A nanobody on aspartate dehydrogenase, one substitution at a time

The target is aspartate dehydrogenase from Eubacteriales, possibly only one domain of it. The binder is a nanobody, a single antibody domain that usually grips its target with three loops, CDR1, CDR2 and CDR3. Every structure here is a computed model, and every effect on binding is an estimate from such models that no experiment has yet tested. Residues are numbered sequentially along each chain, not by an antibody scheme.

Target sequence: MFGKKKKTHTKQQPYNPQKQTPAIRASICTGEQVAGFQDNETGKFEEAVFIRGEKDLEEFCIQYAVRREDIKKIW

Starting nanobody sequence: EVQLQASGGGLVQPGGSLRLSCAASGISVNRLEMSWYRQAPGKQREVVATIYGNGITTYQDSVEGRFTISRDMAKNTVYLQMNSLKPEDTAVYFCNARSYTEPGVEYWGQGTQVTVSS

Structure prediction before any mutation:
């Protein structure tokens, strides 16, 4: 009897640090900040949350299971 | 200031069930990464199950389908429901919490012994 595939995971998974790096990107011109994930293989940045204040950053961390200390800054 | 109080361990026969509890104070459990770890004699401590602030859960392969991590926000408590227990589940179980926002901040509860034996 073959085993079933693992399909019991929730729809939303914690990010995989081997594939993605959490990052915050700021516009040099405006200082506008966006938190998201940079693909480790391609370098492509996927935007997730615009950061207008500390509360937005805190909620990004909780919602995406990201520790603040692991966030890289990129430009 | 954040404190974790783990309880619910005991002696059960193979196939039995236990529910572990981890009561937290000082912060709401949905703002922490909450995990259960276990350590069997002579082995390294290993993560068994995690519930993230956003409600996503993950499990060690050996317990998936048998163990369920959950939380009760009114009691600010995280649970580990352990079903279909096997002798290899025998270990001291520890509740752990990690801060998302405070660098390097981690909390441990005292261990609770789970013994699965005929």
């Amino acid at each position: 009897m073959f085993g079933k595939k693992k399909k019991t995971h929730t729809k939303q998974q914690p990010y995989n640090p081997q594939k993605q790096t959490p990052a915050i990107r700021a516009s040099i011109c405006t200082g506008e900040q966006v938190a998201g994930f940079q693909d480790n293989e391609t370098g492509k940045f996927e935007e997730a949350v615009f950061i207008r204040g500390e509360k937005d950053l805190e909620e990004f961390c909780i919602q995406y299971a990201v520790r603040r200390e692991d966030i890289k800054k990129i430009w | 200031e954040v404190q974790l109080q783990a309880s619910g361990g005991g002696l059960v026969q193979p196939g039995g069930s236990l529910r572990l509890s981890c009561a937290a104070s000082g912060i709401s459990v949905n703002r922490l990464e909450m995990s259960w770890y276990r350590q069997a004699p002579g082995k390294q401590r290993e993560v068994v199950a995690t519930i993230y602030g956003n409600g996503i859960t993950t499990y060690q392969d050996s317990v998936e389908g048998r163990f369920t991590i959950s939380r009760d926000m009114a009691k600010n408590t995280v649970y580990l429901q352990m079903n279909s227990l096997k002798p290899e589940d025998t270990a001291v179980y520890f509740c752990n919490a990690r801060s998302y926002t405070e660098p390097g901040v981690e909390y441990w509860g005292q261990g609770t012994q789970v013994t699965v034996s005929s």

In the starting model, CDR1 contributes Arg31, which forms salt bridges with target Glu58 and Glu59 and packs against Ile62. In CDR2, Tyr52 touches Pro14 and Ala65, Ile56 rests on Gln12, Gln13 and Pro14, and the side chain of Asn54 hydrogen-bonds the backbone of Gln63. In CDR3, Tyr100 lies against Cys61, Ile62, Ala65 and Val66, and its backbone pairs with that of Arg68. Thr101 meets Glu58, Pro103 meets Glu69, and the backbone of Gly104 hydrogen-bonds Glu69. Binder Arg98 sits close to target Arg67, two positive charges side by side. This is the first running best.

Is the Pro103→Gly variant worth synthesizing if the goal is tighter binding? No, it is predicted to bind worse, so the starting design remains the running best. Pro103, in CDR3, packs against target Glu69. Glycine has no side chain to offer there, which may be the reason, although the model of the variant gives no reliable placement to check.

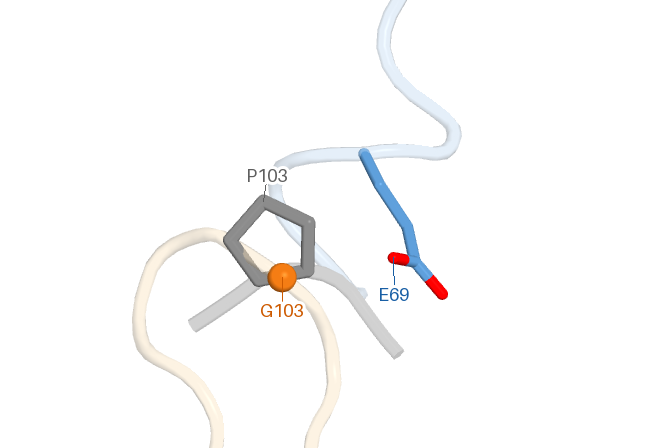
Pro103→Gly laid onto the earlier design's pose, with the old side chain in gray, the new one in orange and target Glu69 in blue. Each close-up shows one of several predicted models, with close polar atoms joined by dashes; the text follows the consensus of the predictions, so the two can differ.

Does Tyr100→Val make this a better binder? No, a far worse one by prediction, and the running best stays. Tyr100 covers Cys61, Ile62, Ala65 and Val66 on the target. Valine is also greasy, but it is much smaller and has no aromatic ring, so it probably cannot cover the same surface. The model finds no dependable position for it.

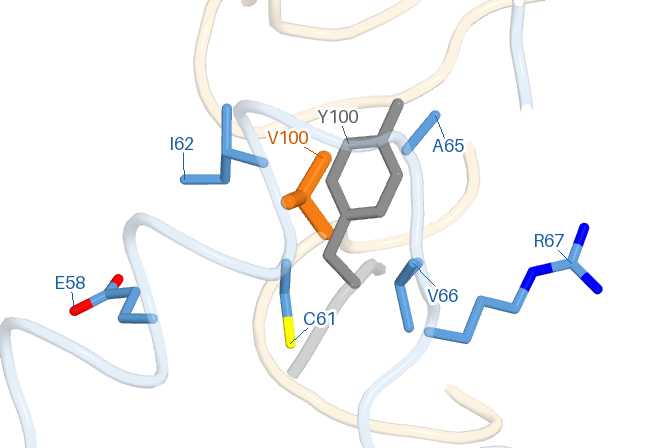
Tyr100→Val laid onto the earlier design's pose, near target Glu58, Cys61, Ile62, Ala65, Val66 and Arg67.

Briefly, what do Asn54→Leu and Arg98→Glu together do to binding? They impair it badly, the models suggest, and the pair is not carried forward. Asn54 hydrogen-bonds the backbone of target Gln63 through its side chain, and leucine has no polar group to do that. Arg98→Glu swaps a positive charge for a negative one beside target Arg67, which looks favorable on paper. With both changed at once and no trustworthy pose, the drop can't be assigned to either.

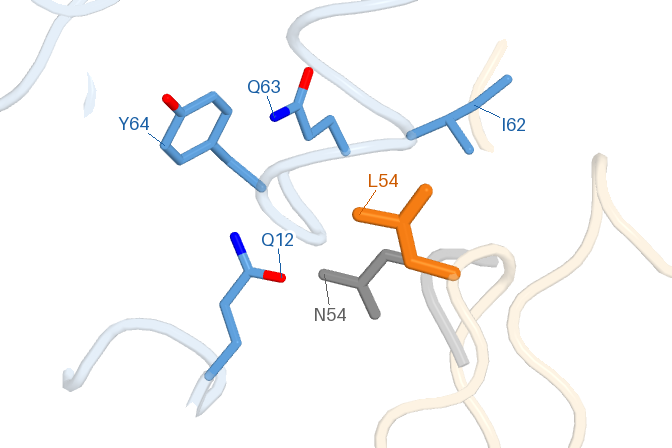
Asn54→Leu laid onto the earlier design's pose, with target Gln12, Ile62, Gln63 and Tyr64.

How would you rate Arg98→Gln plus Tyr100→Met for affinity: positive, negative or null? Strongly negative, most likely, so the running best is unchanged. Glutamine removes the like charge facing target Arg67, while methionine replaces the ring that lies on Cys61, Ile62, Ala65 and Val66. Methionine is long and greasy but not aromatic, so losing the ring is a plausible cause. The pairing leaves that unproven, and the modeled pose is too uncertain to help.

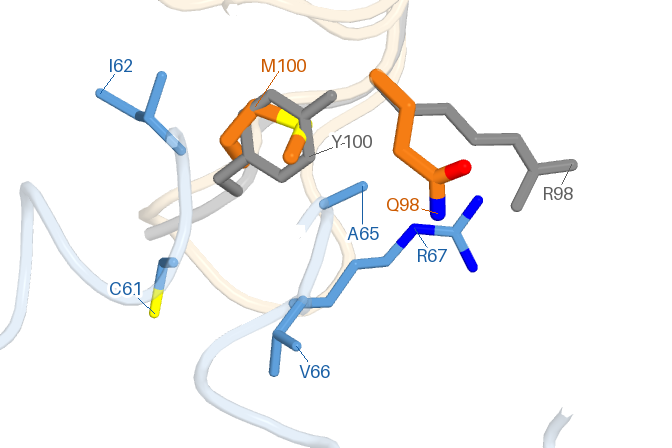
Arg98→Gln and Tyr100→Met laid onto the earlier design's pose, near target Cys61, Ile62, Ala65, Val66 and Arg67.

Is the Glu33→Tyr variant worth pursuing for binding? No, it is expected to bind far worse, and the running best holds. Glu33, in CDR1, makes only marginal contact with target Arg67, so little seems to be at stake. The contacts do not explain so large a fall. Tyrosine is bulkier and uncharged, but its placement is not modeled with confidence.

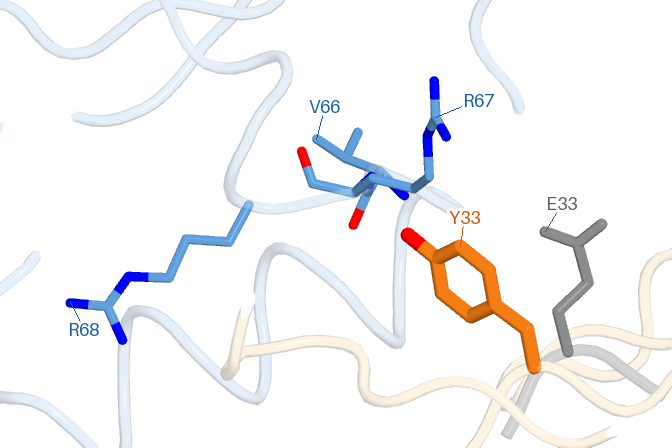
Glu33→Tyr in CDR1, with target Val66, Arg67 and Arg68.

Would you classify Asn54→Val as affinity-enhancing, affinity-reducing or neutral? Affinity-reducing, by prediction, and it is set aside. Here position 54 changes alone. Valine, like leucine, cannot replace the side-chain hydrogen bond from Asn54 to the backbone of target Gln63, and that loss is the likeliest reason. The variant's own pose remains unclear.

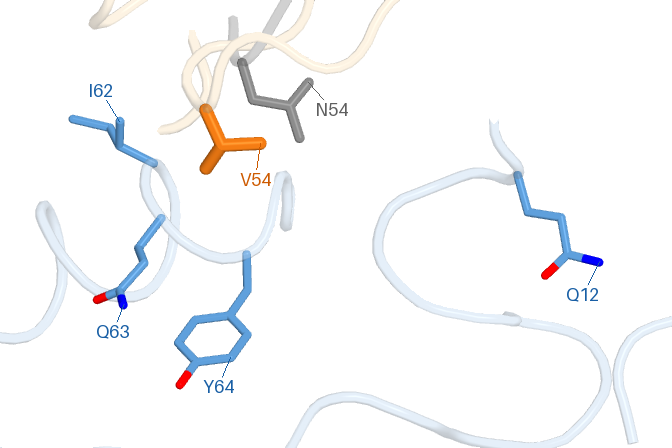
Asn54→Val in CDR2, with target Gln12, Ile62, Gln63 and Tyr64.

Is the variant carrying Asn30→Arg and Glu33→Ile worth synthesizing for tighter binding? Yes, likely so: it is predicted to bind better and becomes the running best. Both residues are in CDR1, where Asn30 had only grazed target Ile62 and Glu33 had only grazed Arg67. Now Arg30 forms a salt bridge with Glu59 and packs on Ile62, while Ile33 packs on Arg67. The pose shifts, and Arg31 gives up its bridge to Glu59 while Tyr52 gives up Pro14. A positive charge suits this acidic patch, but the two substitutions share the credit.

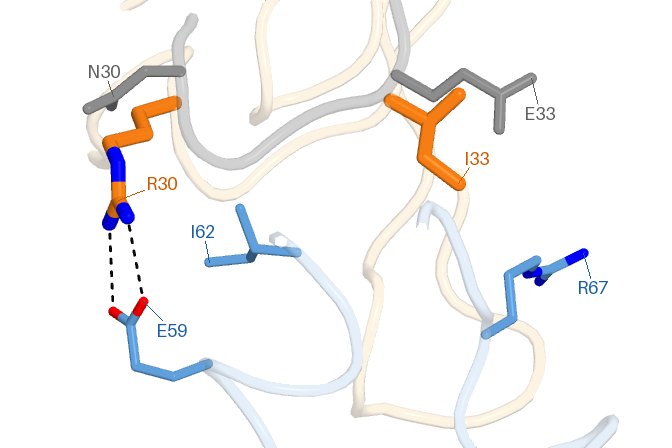
Asn30→Arg and Glu33→Ile in CDR1, with target Glu59, Ile62 and Arg67.

Does Tyr59→Ile make this a better binder? Yes, according to the models, and it is carried forward. Tyr59, at the end of CDR2, had no steady contact with the target. After a shift in pose, the backbone of Ile59 pairs with the backbone of target His9. Since that bond does not use the side chain, isoleucine's help is probably indirect, through the way the loop settles.

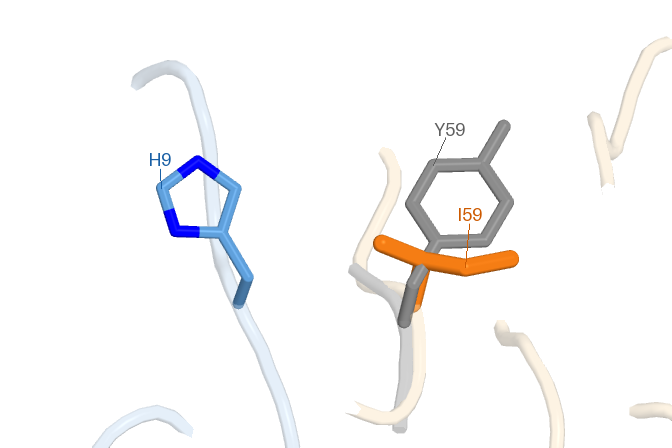
Tyr59→Ile, with the old binder laid onto the new pose, near target His9.

Briefly, what do Arg30→Thr and Tyr100→Ser together do to binding? They impair it severely, by prediction, so the running best stays. Threonine has no charge to pair with target Glu59. Serine is small and polar where Tyr100 spreads over Cys61, Ile62 and Ala65. Either loss could hurt, and the variant has no pose firm enough to separate them.

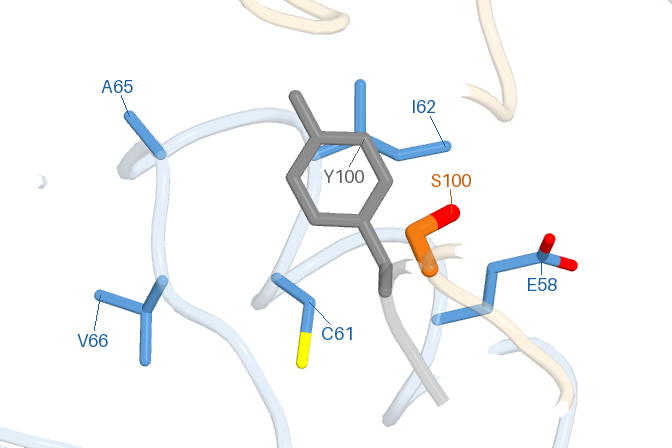
Tyr100→Ser laid onto the earlier design's pose, near target Glu58, Cys61, Ile62, Ala65 and Val66.

How would you rate Thr57→Arg with Arg98→Trp for affinity? Strongly negative, most likely, and neither is kept. Thr57, in CDR2, lies at the fringe of target His9, Thr10 and Lys11, while Arg98 still faces Arg67. Arginine at 57 would put a positive charge near Lys11, a possible source of repulsion. Tryptophan at 98 removes one positive charge but adds great bulk. The two effects cannot be told apart, and the model is unsure where either side chain goes.

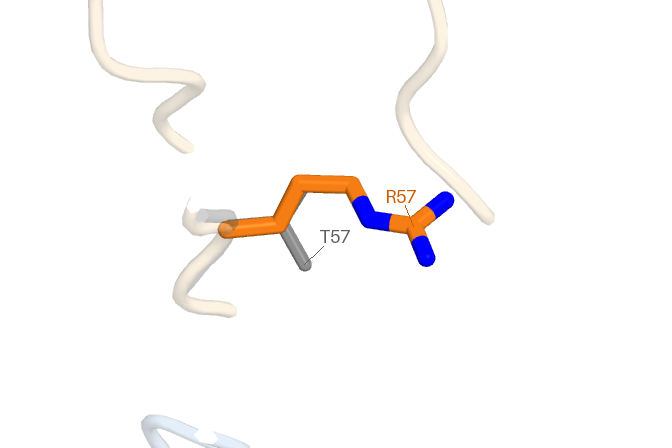
Thr57→Arg laid onto the earlier design's pose, where no target residue is close enough to be drawn.

Is the variant with Arg30→Asp and Thr58→Leu worth pursuing? No, it is predicted to bind worse, and the running best remains. Asp30 loses the salt bridge to target Glu59 and merely brushes Ile62, as expected when one negative charge faces another. Leu58 leaves Thr10 and only skims Lys6. The pose moves, letting Arg31 regain Glu59 and Ile62, but Ile56 loses Gln12. How much each substitution costs is unknown.

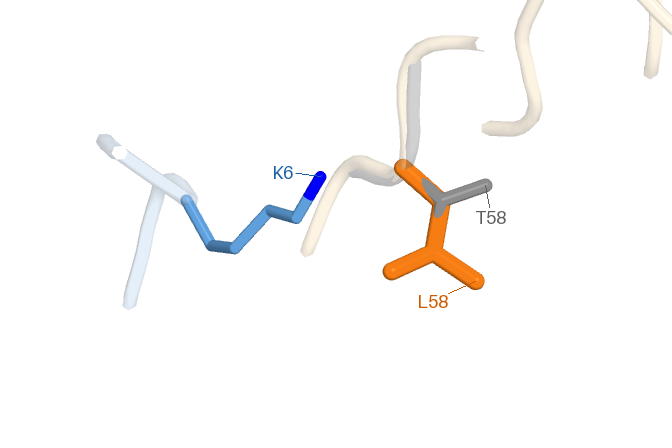
Thr58→Leu, with the old binder laid onto the new pose, near target Lys6.

Would you classify Tyr52→Gln as affinity-enhancing, affinity-reducing or neutral? Affinity-enhancing, by prediction, and it joins the running best. Yet Tyr52 packs on target Ala65, and so does Gln52. The listed contacts are the same before and after, so they don't explain the gain.

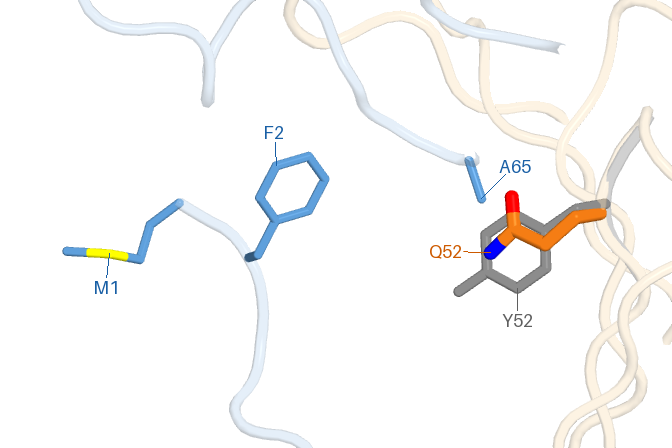
Tyr52→Gln in CDR2, with target Met1, Phe2 and Ala65.

Is the Arg31→Pro variant worth synthesizing? No, it probably binds far worse, so the running best is unchanged. Arg31 holds a salt bridge with target Glu58. Proline has no charge to replace it, which is the simplest explanation, although the variant's pose is not reliable.

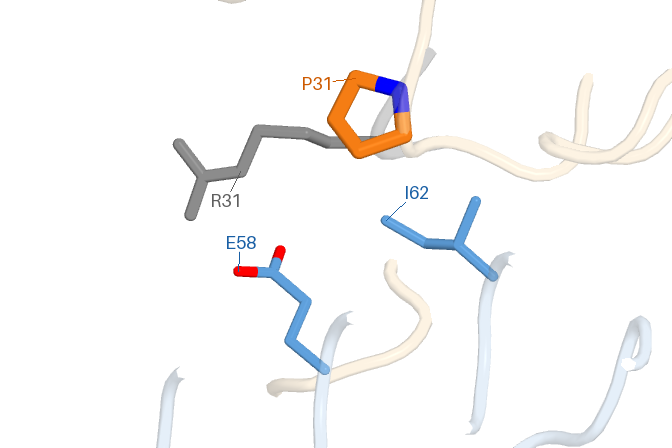
Arg31→Pro laid onto the earlier design's pose, with target Glu58 and Ile62.

Does Ile59→Tyr, which restores the original residue, make this a better binder? No, the prediction is about the same, and the running best keeps Ile59. The backbone pairing with target His9 disappears, as do the contacts of Ile56 with Gln12 and of Asp61 with Lys7. Those losses bring no clear penalty, so the benefit seen earlier at this position may depend on the rest of the design.

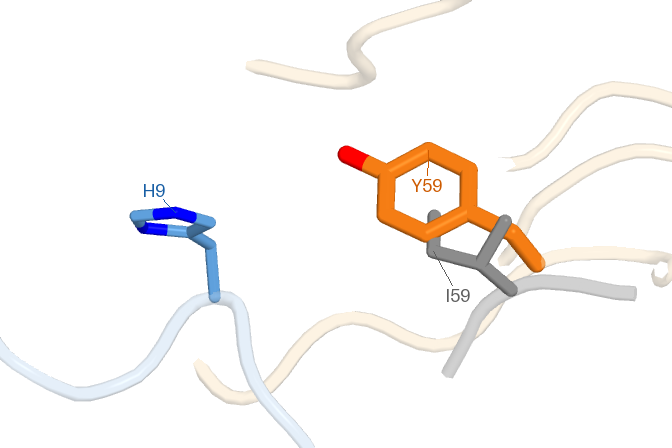
Ile59→Tyr at the end of CDR2, with target His9.

Briefly, what does Arg98→Glu do to binding when made alone? Nearly nothing, by prediction, and it is not carried forward. The like charge becomes a salt bridge with target Arg67, just as opposite charges should allow. At the same time, Ile56 loses Gln12 and Asp61 loses Lys7, which may offset the gain.

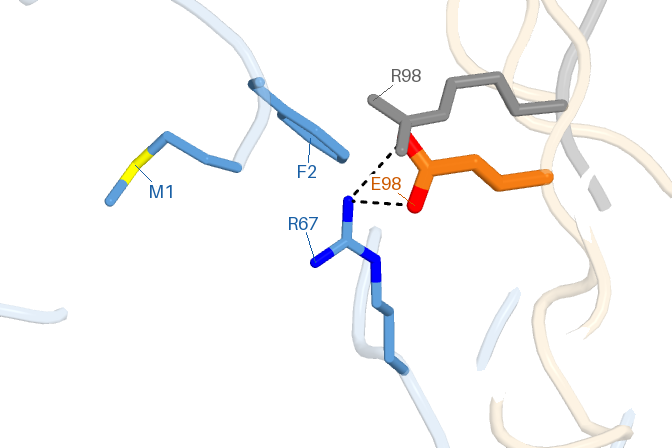
Arg98→Glu in CDR3, with target Met1, Phe2 and Arg67.

How would you rate Thr58→Asp with Thr101→Phe for affinity? Negative, most likely, and the running best stands. Phe101 extends from Glu58 onto Cys61 and Ile62, Tyr100 gains Arg67, and Pro103 gains Glu69. Against that, Thr58 had packed on Thr8 and His9 and hydrogen-bonded Thr10, whereas Asp58 holds nothing steadily, and Asp61 no longer packs on Lys7. The losses at 58 may outweigh the new packing, but the pair leaves this open.

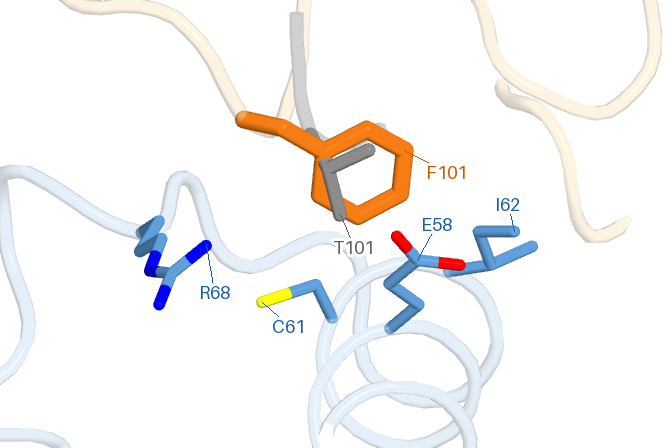
Thr101→Phe in CDR3, with target Glu58, Cys61, Ile62 and Arg68.

Is the variant with Arg31→Lys and Gly53→Met worth pursuing for binding? No, it is expected to bind far worse, and the running best is kept. Lysine retains the positive charge that pairs with target Glu58, so charge alone does not account for the fall. Methionine adds bulk where Gly53 had no side chain, beside Ile62, and that may be what hurts. Without a settled pose or separate variants, this is only a suspicion.

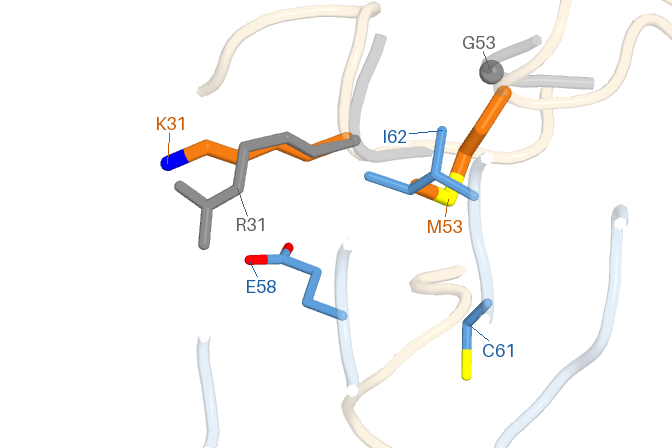
Arg31→Lys and Gly53→Met laid onto the earlier design's pose, with target Glu58, Cys61 and Ile62.

The best design overall is therefore the one that carries Asn30→Arg, Glu33→Ile, Tyr52→Gln and Tyr59→Ile. It is predicted to bind far better than the start, though its modeled interface deserves only moderate confidence.

Final nanobody sequence: EVQLQASGGGLVQPGGSLRLSCAASGISVRRLIMSWYRQAPGKQREVVATIQGNGITTIQDSVEGRFTISRDMAKNTVYLQMNSLKPEDTAVYFCNARSYTEPGVEYWGQGTQVTVSS

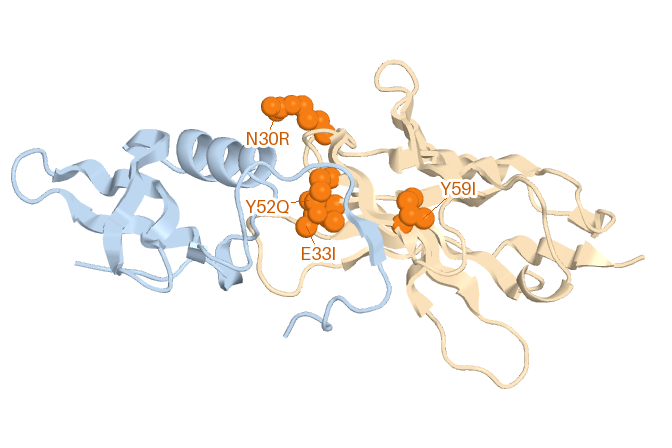
The whole final complex, with the target in pale blue, the binder in pale orange, and the side chains that differ from the start as orange spheres.

What does this target want from a binder? The predictions favor a positively charged CDR1 facing Glu58 and Glu59: arginine at 31, where proline alone is costly, and probably arginine at 30, though that position only ever changed alongside others. At 33, isoleucine does well together with Arg30, while tyrosine fared badly in the starting design. In CDR3, position 100 calls for a broad aromatic side chain over Cys61, Ile62 and Ala65. Valine alone is far worse there, and methionine and serine fail in company. Proline is preferred to glycine at 103.

In CDR2, position 54 needs a polar side chain that can reach the backbone of Gln63, as asparagine does, so greasy replacements are best avoided. Threonine at 58 appears worth keeping beside Thr8, His9 and Thr10, although both of its replacements came with a second change. Glutamine is favored over tyrosine at 52 for reasons the contacts don't show. Position 59 seems tolerant in the later design, and so does 98, where even a new salt bridge to Arg67 adds nothing overall. The broader lesson is to protect the charged, aromatic and hydrogen-bonding anchors first, and to treat a newly gained contact as a hint of better binding, never as proof.